Designing a minibinder for an Hpt domain-containing protein

The surface that the binder covers is helical, mixing phenylalanine rings and a leucine with polar and positively charged side chains. It belongs to an Hpt domain-containing protein from Comamonadaceae, and the sequence shown may be just one domain of it.

Target sequence: MSTPQEQFRQFLESQRADYRHALPARLQQLQALWTAIDAGAAAPPLGELERLAHTLAGTAGTFGLREVGQAARALEALLAQAGEGGGPLTPGQRAEISRAVAALQDSPRD

Starting design, a helical minibinder of 85 residues: SRRVREILLNLLQGLKGAEDIDIEDMRAARGLFAYHSDPDNPTHRRVATALSRFVEAIERGEPADVLMRHRDAVIVSLRRALAAA

In silico complex, binder last:
């Protein structure tokens, strides 16, 4: 019988694996949401995209995915700034956010 | 919330029996709980706060008696969150 500490560590390892397994689908969701916003979908919330980025930024580093977390944090910051204006995204904001989404999608996942 | 309950139970069990606490496990627990918890739930916020304070105390190199008080505060917060679920 493994110790309670060893059982807890094994649980954490299983949760890390689950996180990594689910990550491609979450990044696809994030990309699809940005694509819809960028194509002019009705002012749906940059807030939803920001929330996804916030969650990744707060969790990915804990699961050994530091670059994913850093890229998500950069994206979150851009989205927060864009939301402050309340109006449509400028071409410059669109370019910055598109680059940040691409950087997040390209981040190492191991 | 089934995942949150699972996290609370596993963390509580691991801390109750632990004589030696691995900071990387506590950092992972903090992040895992933050990912699954409800930020609008006050008992979840208390767990998140207690975990953060515990990790920070370990990082500062606080003496063992201080660390054990932080561990006990985490345990109390976990029991409260489980009772509220």
């Amino acid at each position: 019988m493994s110790t309670p500490q060893e059982q807890f560590r094994q649980f954490l390892e299983s949760q890390r694996a689950d996180y990594r397994h689910a990550l491609p689908a979450r990044l696809q969701q994030l990309q699809a949401l940005w694509t819809a916003i960028d194509a002019g979908a009705a002012a749906p919330p940059l807030g939803e995209l920001e929330r996804l980025a916030h969650t990744l930024a707060g969790t990915a580093g804990t699961f050994g995915l530091r670059e994913v977390g850093q890229a998500a944090r950069a994206l979150e910051a851009l989205l927060a700034q864009a939301g402050e204006g309340g109006g449509p995204l400028t071409p410059g904001q669109r370019a910055e956010i598109s680059r940040a989404v691409a950087a997040l999608q390209d981040s190492p996942r191991d | 919330s089934r995942r949150v309950r699972e996290i609370l139970l596993n963390l509580l069990q691991g801390l109750k029996g632990a004589e030696d606490i691995d900071i990387e496990d506590m950092r992972a627990a903090r992040g895992l709980f933050a990912y699954h918890s409800d930020p609008d739930n006050p008992t979840h916020r208390r767990v998140a706060t207690a975990l953060s304070r515990f990790v920070e105390a370990i990082e500062r190199g606080e003496p063992a008696d201080v660390l054990m008080r932080h561990r006990d505060a985490v345990i109390v917060s976990l029991r409260r969150a489980l009772a509220a679920a």

All structures and binding changes here are computed predictions, not laboratory observations. Each step makes its substitutions in the running best, initially the starting design, and is compared with it.

Step 1. After V76E, how well does the binder bind?

Result: Predicted binding is about the same, so the running best stands. Neither valine nor glutamate at this helix 4 position keeps contact with the target.

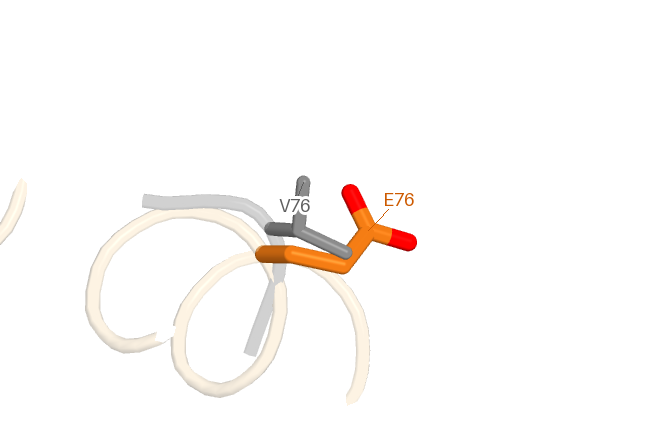
V76E, with no target residue near enough to draw; close-ups show the old side chain in gray, the new in orange and any target residues in blue. Here and below, any dashes link polar atoms that lie close in one sampled model; the text goes by what most predictions agree on, which may be fewer bonds.

Step 2. What does D25T+Y35R do to complex formation?

Result: It is predicted to be strongly disfavoured. Beforehand, binder Asp25 in helix 2 forms a salt bridge with target Arg9 and touches Leu12. Binder Tyr35 lies against target Tyr19 and Thr59 and hydrogen-bonds to Arg26. The variant cannot be placed reliably. Losing a charge pair could hurt, as could putting arginine near target Arg26, but the effects cannot be separated.

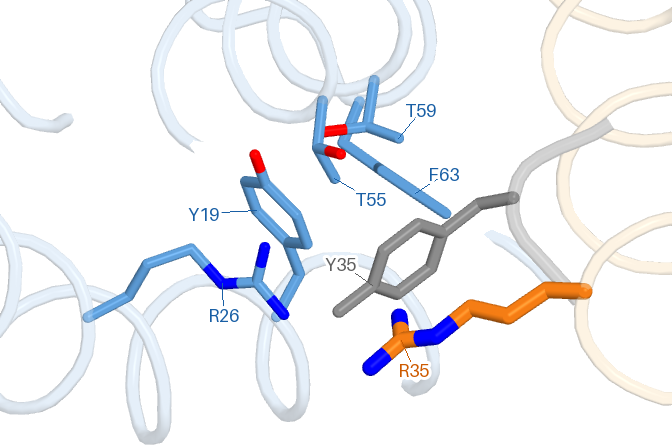
Y35R with target Tyr19, Arg26, Thr59 and Phe63.

Step 3. In the model, does L15Y+T43L tighten or loosen the complex?

Result: It tightens the modelled complex greatly, and both substitutions are carried forward. Neither binder position, 15 in a loop or 43 in helix 3, holds a contact with the target before or after, but the binder shifts. Its Arg3 and Val4 now meet target Phe11, while its Glu6 and Asn10 leave that ring. Binder Ile7 reaches target Phe8, and binder Arg3 loses its hydrogen bond to target Gln15. The benefit may come indirectly from this reseating, and neither substitution can be credited alone.

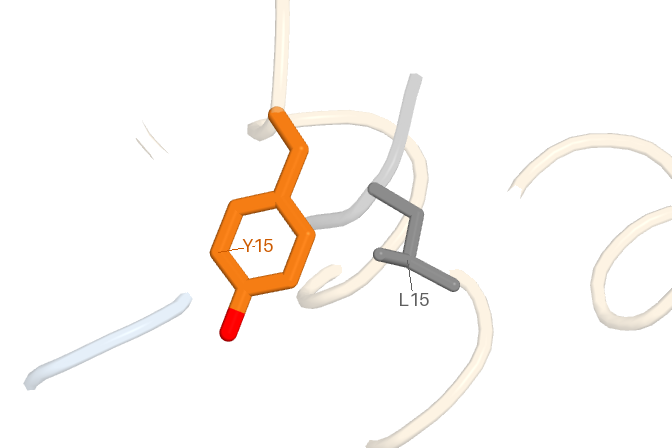
L15Y, with the old binder laid onto the new pose and no target residue near enough to draw.

Step 4. Would Y35I bind better or worse than the running best?

Result: Worse, by prediction. Isoleucine keeps contact with target Thr59 and Phe63 and adds Thr62, but loses Tyr19 and the hydrogen bond to Arg26. Tyrosine's longer reach probably suits this patch.

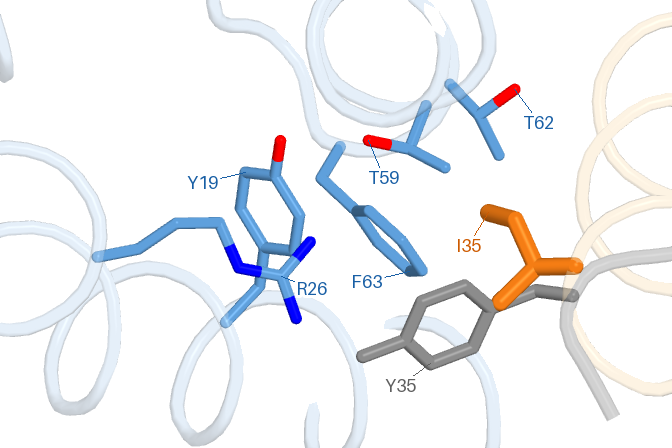
Y35I with target Tyr19, Arg26, Thr59, Thr62 and Phe63.

Step 5. How well does the binder bind after A28I?

Result: It is expected to bind better, and A28I joins the running best. Both side chains at this helix 2 position touch target Phe8 and Leu12. The larger isoleucine probably fills the space beside these nonpolar partners more completely.

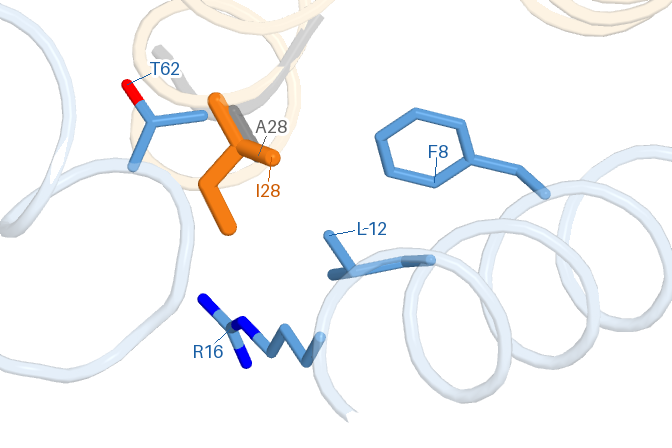
A28I with target Phe8, Leu12, Arg16 and Thr62.

Step 6. How does L11Q+L32F affect complex formation?

Result: The prediction strongly disfavours it. Binder Leu11, in helix 1, rests against target Gln5 and Phe8. Binder Leu32, in helix 2, sits among target Phe11, Gln15 and Phe63. No dependable arrangement emerges for the variant, so added polarity at 11 and crowding at 32 are only possible explanations.

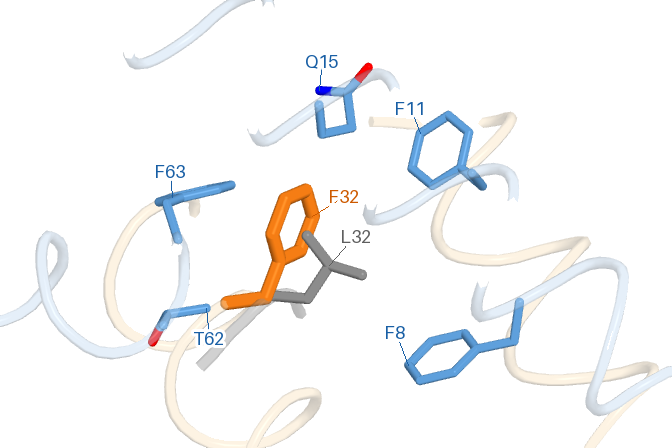
L32F with target Phe8, Phe11, Gln15 and Phe63.

Step 7. Does H36T tighten or loosen the modelled complex?

Result: The model says it loosens. Binder His36, in helix 2, hydrogen-bonds to target Gln15, which threonine only grazes. Threonine can form hydrogen bonds too, but is probably too short to make this one.

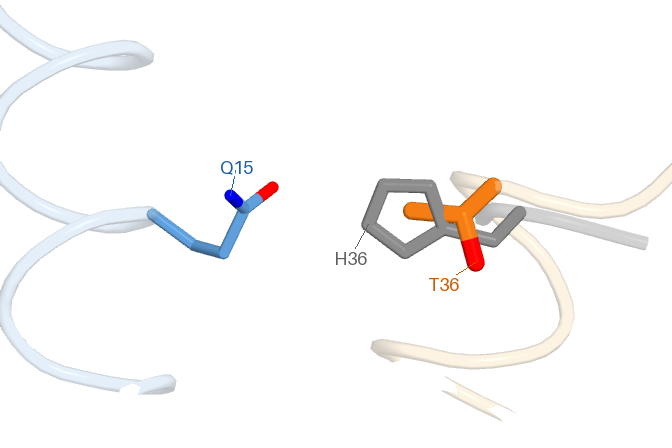
H36T with target Gln15.

Step 8. Would L11F+L32I bind better or worse than the running best?

Result: It is predicted to bind worse. The new phenylalanine at binder position 11 still touches target Gln5 and Phe8 and adds a backbone hydrogen bond to Gln5, while binder Asp25 loses its own bond to that glutamine. Binder Ile32 trades target Phe11, Gln15 and Phe63 for Phe8 and Leu12. Both replacements are nonpolar, suggesting that shape matters at one or both positions.

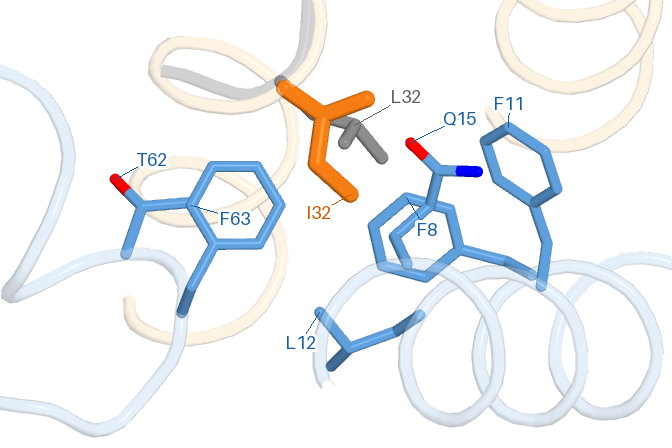
L32I with target Phe8, Phe11, Leu12, Gln15 and Phe63.

Step 9. After V4F+L11N, how well does the binder bind?

Result: Far less well, according to the model. Binder position 4, in helix 1, still touches target Phe11, but binder Asn11 keeps only target Phe8. Binder Arg3, Asp25 and Ile28 lose links to target Phe11, Gln5 and Phe8 respectively, while binder Met26 gains Phe8. A polar amide beside that ring may be costly, though V4F could contribute.

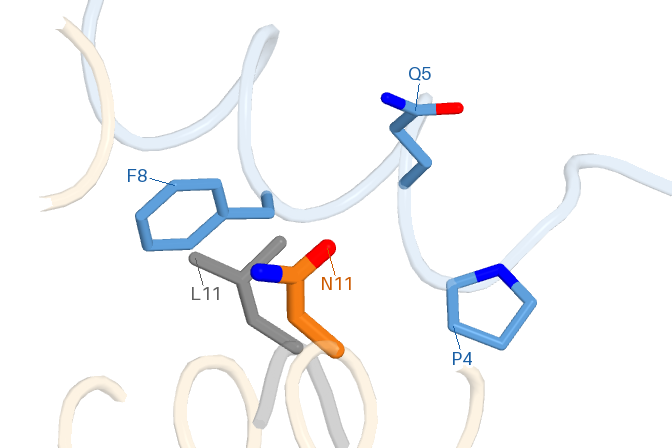
L11N with target Pro4, Gln5 and Phe8.

Step 10. What does G31T do to complex formation?

Result: It is predicted to have little effect and is not kept. Glycine in helix 2 just brushes target Thr62, whereas threonine lies against Thr59 and Thr62. Binder Ile28 also gains target Thr62, but binder Tyr35 loses target Thr59, so gains and losses may cancel.

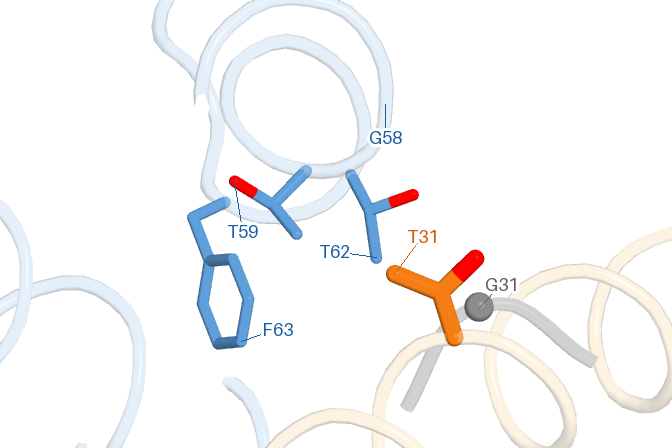
G31T with target Gly58, Thr59, Thr62 and Phe63.

Step 11. In the model, does R3A tighten or loosen the complex?

Result: Neither; the modelled complex is about as tight, and Arg3 stays. Alanine at this helix 1 position touches target Phe11 as arginine does, and binder Asn10 gains a hydrogen bond to target Gln7. Arginine's length and charge seem dispensable here.

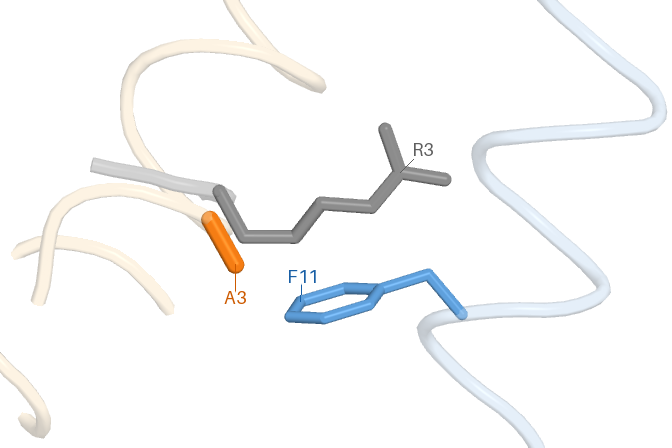
R3A with target Phe11.

Step 12. Would L32Q bind better or worse than the running best?

Result: Predicted binding is far worse. Glutamine stays by target Gln15 and picks up Leu12 and Thr62, but leaves the Phe11 and Phe63 rings. Binder Asp25 also loses its hydrogen bond to target Gln5. A polar amide is probably a poor replacement for leucine against those aromatic surfaces.

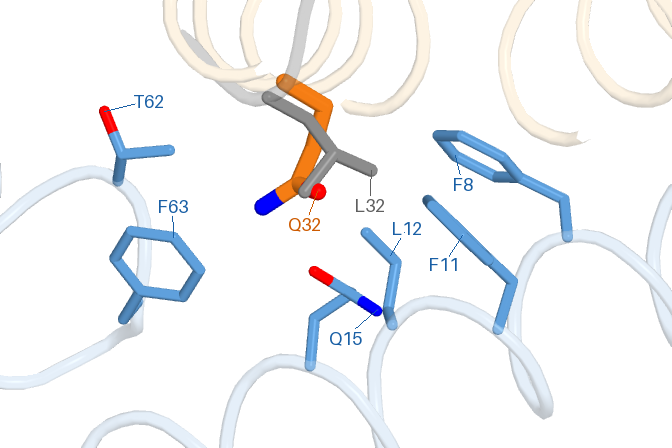
L32Q with target Phe11, Leu12, Gln15, Thr62 and Phe63.

Step 13. How well does the binder bind after I28A+A85E?

Result: It is expected to bind less well. Binder Ala28 still touches target Phe8 and Leu12, while position 85, at the binder's end, has no lasting contact either way. Since I28A reverses step 5, lost bulk at 28 is the likely cause.

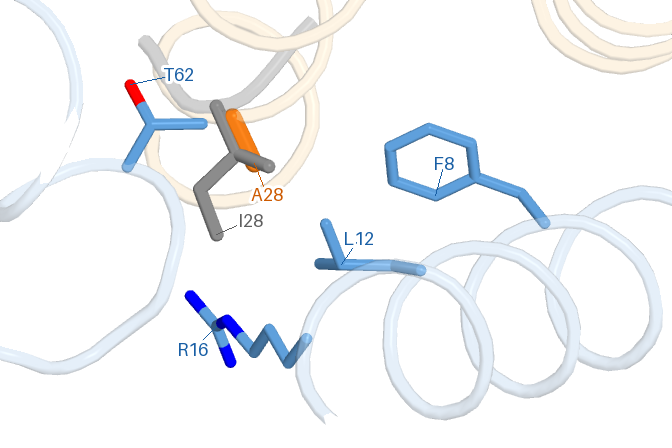
I28A with target Phe8, Leu12, Arg16 and Thr62.

Step 14. How does D25F+Y35F affect complex formation?

Result: It is predicted to be strongly disfavoured. Binder Phe25 touches target Gln5 and Phe8, but lacks aspartate's hydrogen bond to Gln5 and salt bridge with Arg9. Binder Phe35 keeps target Thr59 and Phe63 but loses Tyr19. The missing polar links at 25 are a plausible cause, although position 35 changes too, as in step 2.

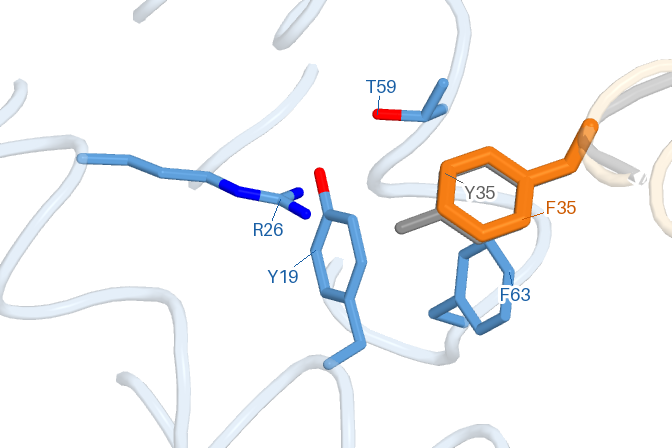
Y35F with target Tyr19, Arg26, Thr59 and Phe63.

Step 15. Does N10S+I28A tighten or loosen the modelled complex?

Result: It loosens the computed complex. Binder Asn10, in helix 1, rests on target Pro4, which serine hardly reaches. Binder Ala28 again offers less bulk to target Phe8 and Leu12. That alone could explain the decline, leaving the effect of N10S uncertain.

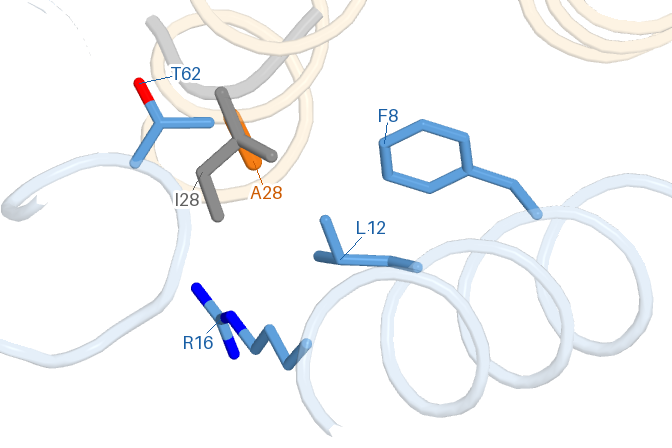
I28A beside target Phe8, Leu12, Arg16 and Thr62.

Step 16. Would L11E bind better or worse than the running best?

Result: Far worse, the model predicts. Glutamate still touches target Gln5 and Phe8, but other contacts rearrange. Binder Asp25 loses its hydrogen bond to target Gln5 and settles against Arg9 and Leu12. Binder Met26 replaces Ile28 against target Phe8, and binder Tyr35 leaves target Phe63. Partly burying a negative charge beside target Phe8 is probably costly.

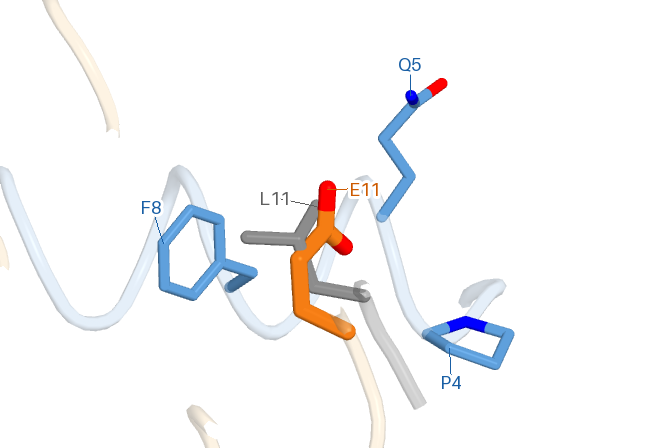
L11E with target Pro4, Gln5 and Phe8.

The overall best carries L15Y+T43L+A28I. It is predicted to bind far better than the starting design, with a confidently modelled interface.

Final sequence: SRRVREILLNLLQGYKGAEDIDIEDMRIARGLFAYHSDPDNPLHRRVATALSRFVEAIERGEPADVLMRHRDAVIVSLRRALAAA

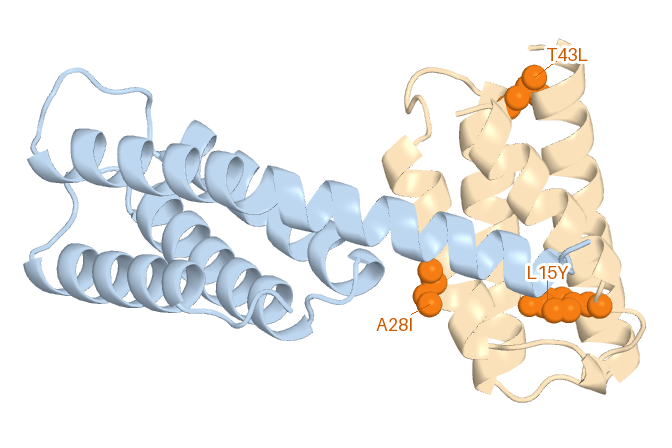
The final complex, with the target pale blue, the binder pale orange and side chains that differ from the start as orange spheres.

For this target, the predictions favour well-fitted nonpolar side chains over its Phe8, Phe11, Leu12 and Phe63. The binder supplies leucine at 11 and 32 and isoleucine in preference to alanine at 28, with further contacts from Val4, Ile7 and Leu8. Around that core, they favour binder Tyr35 reaching target Tyr19 and binder His36 hydrogen-bonding to target Gln15. Binder Asp25 paired with target Arg9 also looks valuable, though it is never changed alone. Binder Tyr15 and Leu43 are favoured as a pair despite lying outside the interface. The predictions argue against polar or charged side chains at binder position 11, glutamine at 32, shorter side chains at 28, 35 or 36, and replacing Asp25 and Tyr35 together.